Variants of a minibinder against the flagellar protein FliT

The starting design is a 70-residue helical minibinder that lays its third helix along the helices of its target, the flagellar protein FliT from Bacillaceae. All structures and binding outcomes described here are computed predictions, and none comes from an experiment.

Target sequence: MKALEDYYQVTKETIEMLEGEEWEKNREEAIQMLDRFILKREKLQLEIKPPFTDEDETLGERCIALNLRLSELMGIKKKEIAADIKRVKQQKRHNQKYANPYDAVMTDGFYYDKRK

Starting binder sequence: SEEVDRAVIAELKAIIASGDEINEKERKFEAAWEAAASRLTQNGRFEALLLKTKLLNDRFPLKRSGAVSQ

This is the structural model for those sequences.
């Protein structure tokens, strides 16, 4: 089945993209690519309908394995993003407290109102 | 913002966890996704895509056979 073969290939390409340099070089672009890959997978999945041959069932089991691997990999990447956000927040609090002692000691002691 | 992300992700999770049939879940998920996509941060967008991926995987029309025949 052509739609199932295409689905397999697109899912494999999605995994390869998440494991590749694009994720590291330009996360925003990588997430846009992911959005397009998932849309492609969704459209192809609508065309995957019975009857299924034995060959289709064999390829389908490979697709199920890739689908599981993709969701696991995305879970890992989600934790990566969460850890990066936490690190940045902790670094901000630390820098405010200790990286500039004059600001910390004075509580930014000029008591100005930025807007009001 | 993080608050917008959290609210949208909670809505998407509630749709998935509902007692609705799978076609209705997909319809509601897609509507909520389309309504919120431009307001999500990068992190919120990724999490929504993960939820969508899991929903699609659950619908995959071929199923693994039961016991493996040797």
């Amino acid at each position: 089945m052509k739609a199932l073969e295409d689905y397999y290939q697109v899912t494999k390409e999605t995994i390869e993209m998440l494991e590749g340099e694009e994720w590291e070089k330009n996360r925003e672009e990588a997430i846009q690519m992911l959005d397009r890959f998932i849309l492609k997978r969704e459209k192809l999945q609508l065309e995957i309908k019975p009857p299924f041959t034995d060959e289709d069932e064999t390829l389908g089991e490979r697709c199920i394995a890739l689908n599981l691997r993709l969701s696991e990999l995305m879970g890992i990447k989600k934790k990566e993003i969460a850890a990066d956000i936490k690190r940045v927040k902790q670094q901000k609090r630390h820098n405010q407290k200790y990286a500039n002692p004059y600001d910390a000691v004075m509580t930014d002691g000029f008591y100005y109102d930025k807007r009001k | 913002s993080e608050e917008v992300d959290r609210a949208v992700i909670a809505e998407l999770k509630a749709i998935i966890a509902s007692g609705d049939e799978i076609n209705e879940k997909e319809r509601k998920f897609e509507a909520a996704w389309e309504a919120a996509a431009s307001r999500l941060t990068q992190n919120g967008r990724f999490e929504a895509l993960l939820l969508k991926t899991k929903l699609l995987n659950d619908r995959f029309p071929l199923k693994r056979s039961g016991a493996v025949s040797q």

Near one end of the third helix, binder Phe46 sits among target Trp23, Ile31, Leu34, Met74, Lys77, Lys78 and Ile81. Binder Leu49, Lys52, Thr53 and Leu56 follow along the middle, facing a surface that includes target Ile38, Glu42 and Leu70. At the other end, binder Phe60 and Leu62 lie around target Leu4 and Gly60. Each mutant is made from the best design so far and compared with it.

The predicted interface of K52N is likely far worse than that of the starting design. Binder Lys52 rests against target Ile38 and forms a salt bridge with target Glu42, whereas the mutant cannot be placed reliably on FliT. Asparagine is shorter and uncharged, so it probably supplies neither the hydrocarbon stem nor the positive tip that suit these two neighbours.

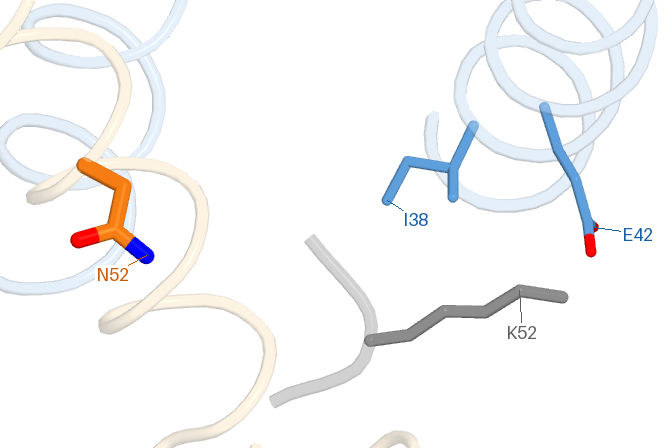
K52N beside target Ile38 and Glu42, with the old side chain in gray, the new one in orange and target residues in blue. In every panel, a dashed line is a polar contact in that particular model; the text follows the consensus of the predictions, so the two can differ.

Q42R with N43K has essentially no effect on predicted binding. At binder position 42, arginine keeps the contact with target Ile31 and trades packing against target Arg27 for a salt bridge with target Glu28. Binder Lys43 touches target Ile81 and Ile85, as the asparagine does. A new charge pair thus need not bring a net benefit, and neither mutation is kept.

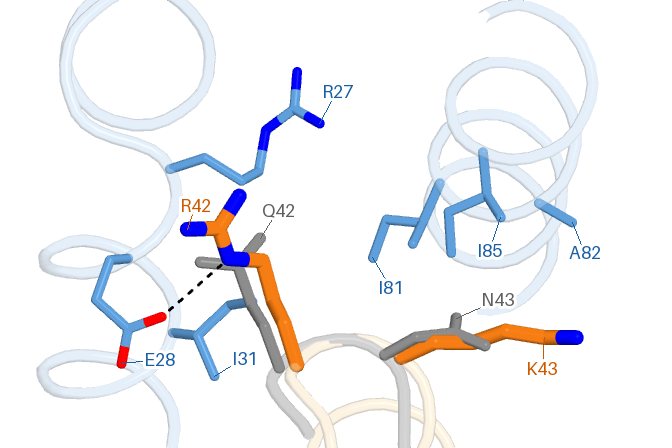
Q42R and N43K with target Arg27, Glu28, Ile31, Ile81 and Ile85.

The mutant carrying F46D and L62W is predicted to bind far less strongly than the starting design. It has no dependable pose from which to read new contacts. Aspartate would put a charge in the largely nonpolar pocket of binder Phe46, and tryptophan may crowd the site of binder Leu62 beside target Leu4 and Phe52. Either could be responsible.

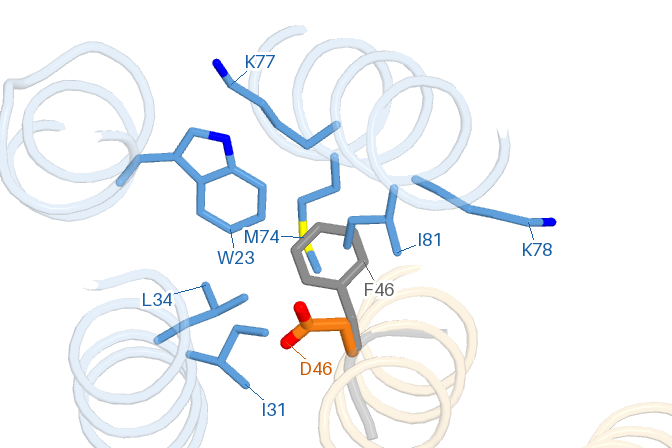
F46D among target Trp23, Ile31, Leu34, Met74 and Ile81.

R45H with F60W is a large loss for predicted binding. Binder Arg45 forms a salt bridge with target Asp35, and binder Phe60 nestles among target Leu4, Tyr7, Gln45, Gly60, Cys63 and Ile64; the mutant's placement is uncertain. The mostly neutral histidine may forfeit the charge pair and the larger indole ring may not fit, but these effects are not separated.

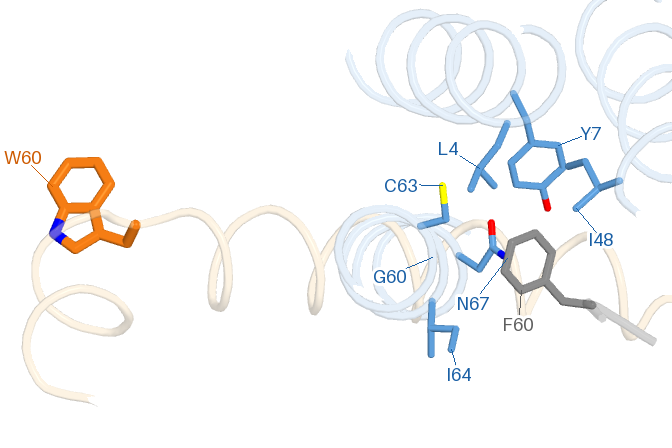
F60W with target Leu4, Tyr7, Gly60, Cys63 and Ile64.

For N43Q, the computed interface is likely better than that of the starting design. Both asparagine and glutamine lie against target Ile81 and Ile85, so the contacts alone do not explain the difference. The extra methylene may let the side chain settle more comfortably on these nonpolar residues. N43Q is carried forward, and this mutant becomes the best design so far.

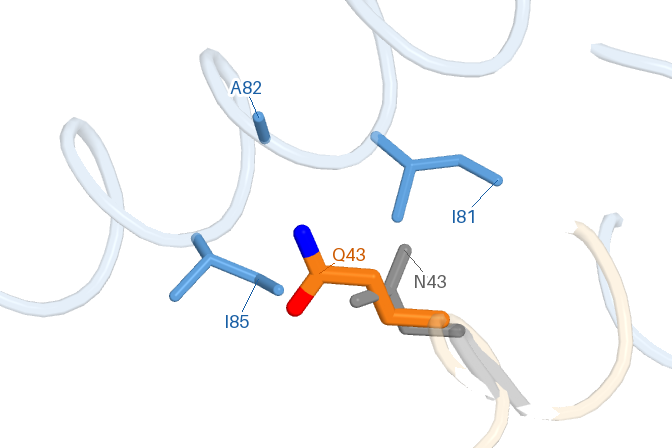
N43Q beside target Ile81, Ala82 and Ile85.

F46E with R64H greatly weakens predicted binding. Binder Arg64 only grazes target Glu61 and Ile64, whereas binder Phe46 is well enclosed, and no reliable complex emerges once both are replaced. The cost of burying a carboxylate in place of an aromatic ring is the likelier cause, in keeping with the F46D mutant, although neither acid is tested alone.

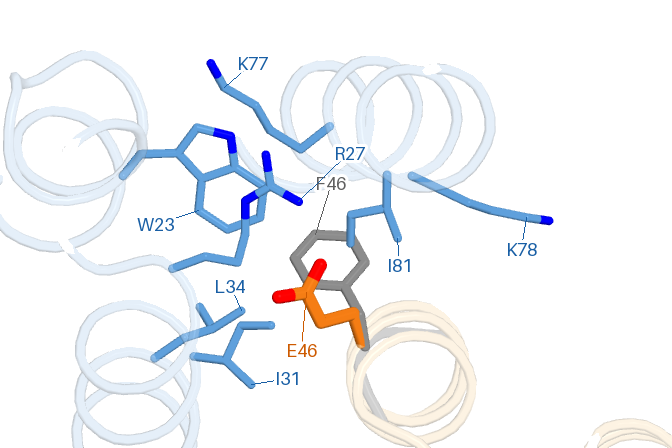
F46E among target Trp23, Ile31, Leu34, Lys78 and Ile81.

With L49V and R64N, the binder is expected to hold the target far less strongly than the best design so far does. Binder Leu49 packs against target Leu34, Asp35 and Ile38, but neither new residue keeps a steady contact. The pose shifts, separating binder Gln42 from target Arg27 and Glu28 and breaking the salt bridge that binder Arg45 now makes with that glutamate. The shorter, β-branched valine may fail to reach the surface that leucine covers, though R64N could contribute.

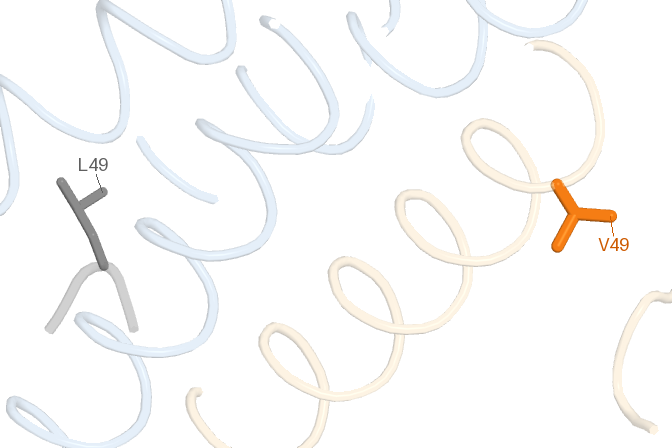
L49V, showing the old and new binder side chains.

L56A is a large loss for modelled binding. Binder Leu56 leans on target Glu42 and makes a backbone hydrogen bond to target Gln45, while the alanine mutant finds no well-defined position. Alanine retains the backbone groups and suits a helix, so the loss probably reflects missing side-chain packing.

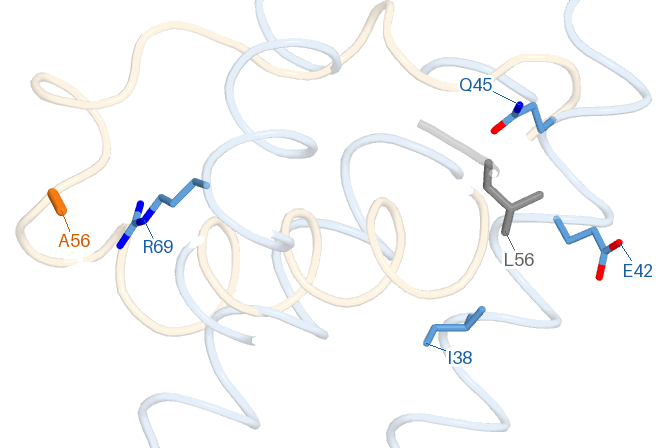
L56A with target Ile38, Glu42 and Gln45.

The modelled interface of L56T with R59Q is likely worse than that of the best design so far. Both binder positions keep their backbone hydrogen bonds to target Gln45, but threonine lacks the leucine's packing against target Glu42, which again suggests a need for nonpolar reach. Among other changes, the salt bridges to target Glu28 and Lys78 disappear, and binder Arg39 approaches the like-charged target Arg27.

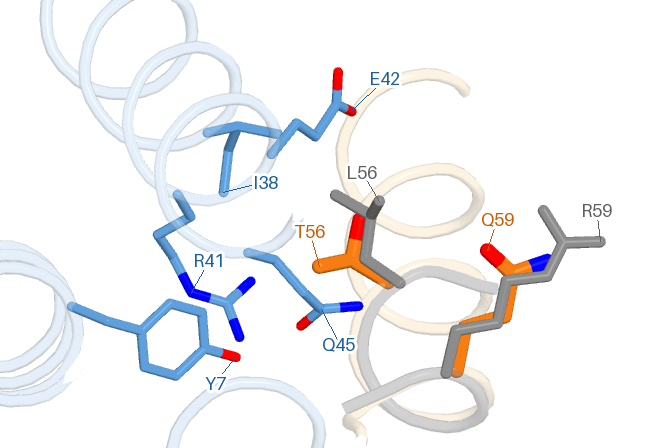
L56T and R59Q with target Tyr7, Ile38, Arg41, Glu42 and Gln45.

K52R leaves predicted binding about unchanged. Arginine preserves both the packing against target Ile38 and the salt bridge with target Glu42. Taken with K52N, this suggests that the position needs a long, positively charged side chain and accepts either one. Lysine is retained.

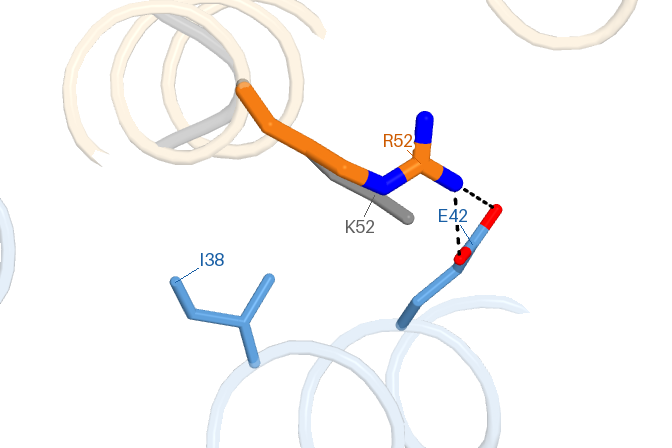
K52R beside target Ile38 and Glu42.

The T53L mutant is predicted to bind about as strongly as the best design so far. Binder Thr53 touches target Leu70 and Met74, and leucine keeps the first while exchanging the second for target Ser71. The added hydrophobic bulk seems to move the contact without improving it, and threonine stays.

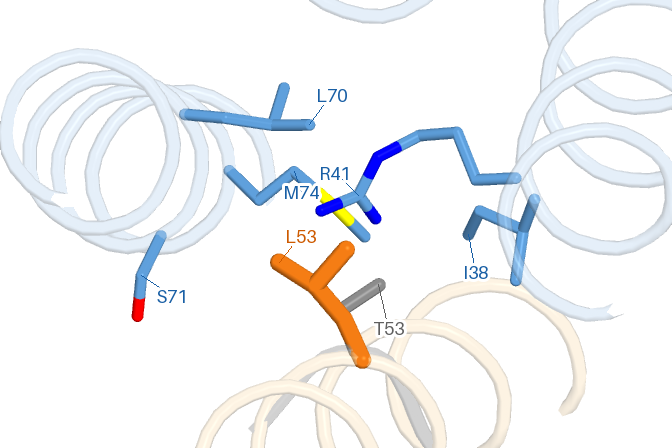
T53L with target Leu70, Ser71 and Met74.

L56H with L62Y is a large loss for computed binding. The two binder leucines cover target Glu42 and the patch around target Leu4 and Phe52, respectively, and the mutant cannot be positioned with confidence. Rigid rings with polar groups may fit these sites poorly, but the share due to each mutation is unknown.

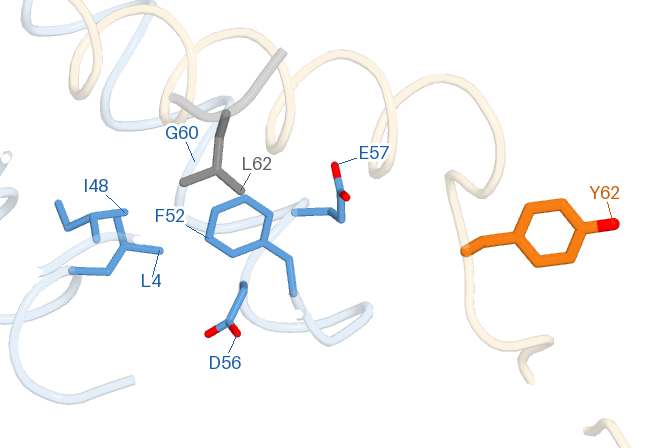
L62Y with target Leu4, Ile48, Phe52, Glu57 and Gly60.

For L49H, the predicted interface is likely far worse than that of the best design so far. The leucine's packing against target Leu34, Asp35 and Ile38 gives way to an unresolved binding arrangement. This single mutation isolates binder position 49 and suggests that a flat, polar ring is a poor match for the aliphatic side chains opposite.

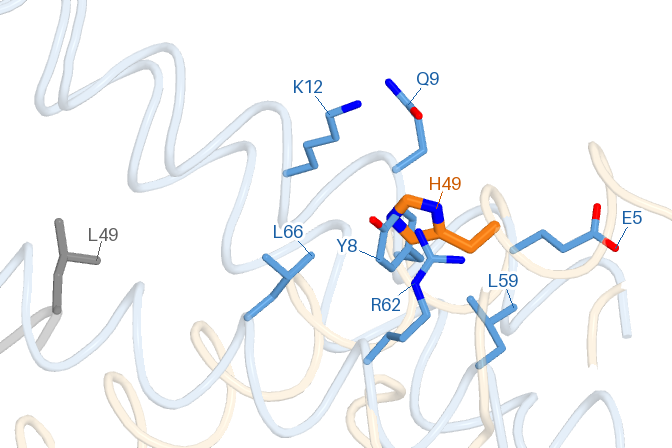
L49H with target Tyr8, Lys12, Leu59, Arg62 and Leu66.

L49Y with K52N sharply weakens modelled binding. Both original binder residues touch target Ile38, and replacing them leaves no trustworthy pose. Tyrosine may be too large for the site, but K52N alone is already a large predicted loss in the starting design, so this mutant says little about tyrosine itself.

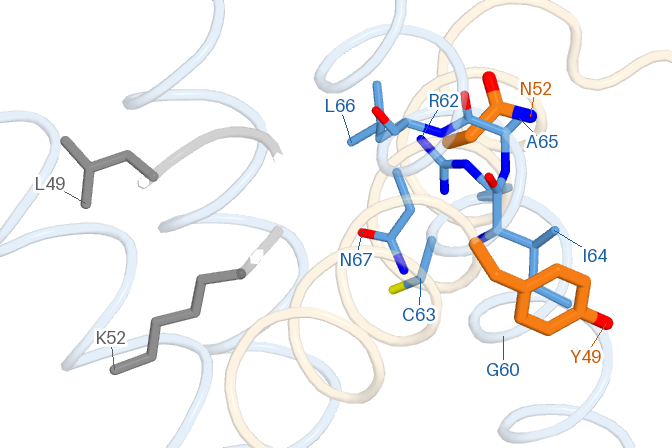
L49Y and K52N with target Gly60, Cys63, Ile64 and Asn67.

The mutant combining W33F and K52N is expected to bind far less strongly than the best design so far. Binder Trp33, on the second helix, only brushes target Asp35, and the mutant's contacts cannot be assigned reliably. Removing the lysine's salt bridge and packing could account for the result without any effect of W33F.

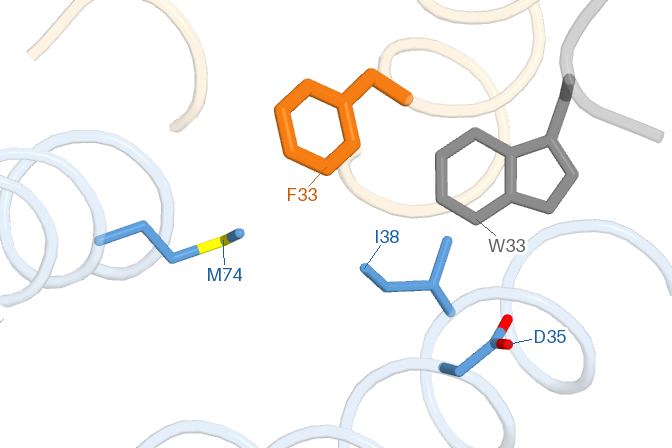
W33F with target Asp35, Ile38 and Met74.

F46W with L62H is a large loss for predicted binding. The original residues sit at opposite ends of the interface, near target Trp23 and Phe52 respectively, and the mutant has no clear position on FliT. Tryptophan may overfill the phenylalanine's pocket, while histidine brings polarity to a partly nonpolar patch. The pair does not distinguish these explanations.

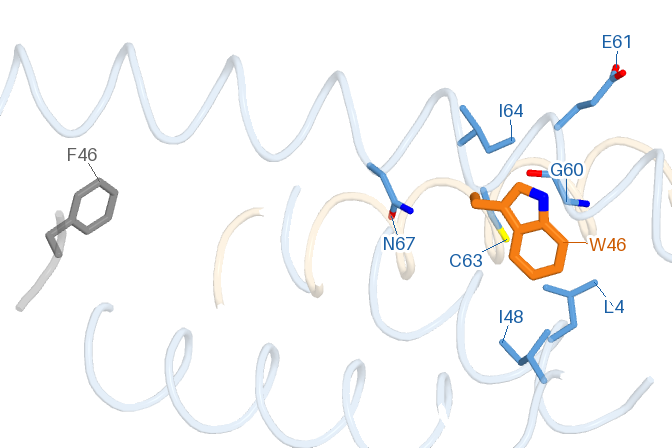
F46W with target Leu4, Ile48, Cys63, Ile64 and Asn67.

The computed interface of E30S with K63I is likely far better than that of the best design so far. Binder Lys63 scarcely reaches target Ile64, whereas isoleucine packs against target Gln45 and Ile48. Binder Glu30 has no steady contact just before the change, although it lies near target Glu42 in the starting design, and serine lightly touches that residue. Added nonpolar packing and reduced charge repulsion are both plausible, and neither mutation can be credited alone. Elsewhere, binder Lys52, Thr53 and Leu56 gain packing against target Glu42, Ser71 and Gln45, respectively. Binder Asn57 loses its hydrogen bond to target Arg41, and binder Pro61 and Leu62 part from target Ile48 and Leu4. Both mutations are kept.

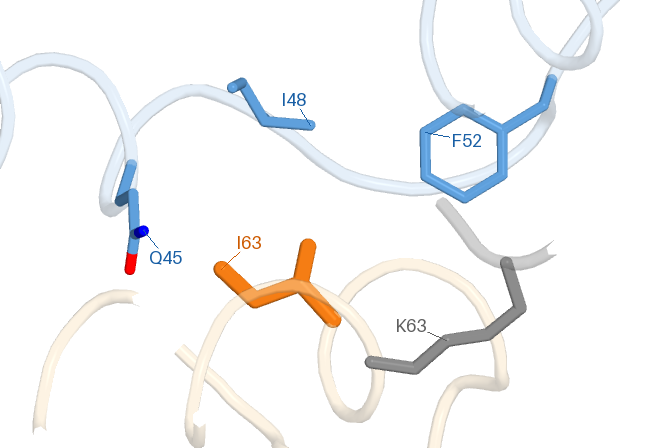
K63I with target Gln45, Ile48 and Phe52.

The best design overall carries E30S, N43Q and K63I. It ranks far above the starting design in predicted binding, and its interface is modelled with confidence.

Final binder sequence: SEEVDRAVIAELKAIIASGDEINEKERKFSAAWEAAASRLTQQGRFEALLLKTKLLNDRFPLIRSGAVSQ

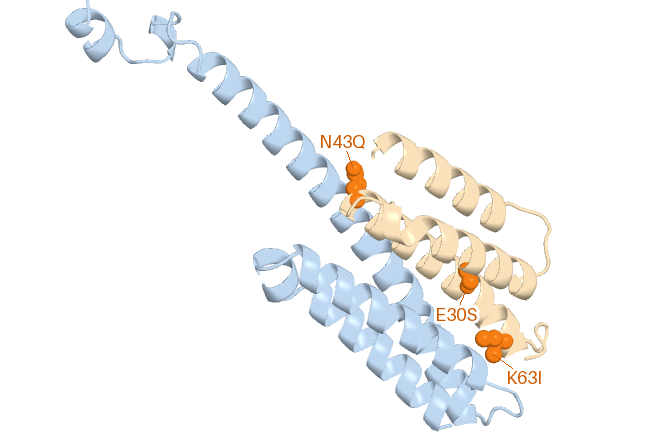
The final complex, with FliT in pale blue, the binder in pale orange and the side chains introduced by E30S, N43Q and K63I as orange spheres.

Against FliT, the predictions favor a helix with a phenylalanine near each end of its binding face: binder Phe46 in the pocket around target Trp23 and Met74, and binder Phe60 beside target Leu4 and Tyr7. Between them, single mutations support leucine at binder positions 49 and 56, and lysine or arginine at binder position 52 to cross target Ile38 and pair with target Glu42. Binder position 53 accepts threonine or leucine.

At the edges, the predictions favor binder Gln43 against target Ile81 and Ile85 and, as a pair, a small neutral serine at binder position 30 with a nonpolar isoleucine at position 63. In the final model, binder Arg45 and Arg64 also meet acidic partners, the former target Glu28 and the latter target Glu57 and Glu61. The clearest changes to avoid in the binder are a short neutral residue at position 52, truncation at position 56 and a polar ring at position 49. Acids or tryptophan at position 46, tryptophan at position 60 and aromatic rings at position 62 also appear unfavorable, although that evidence comes only from double mutants.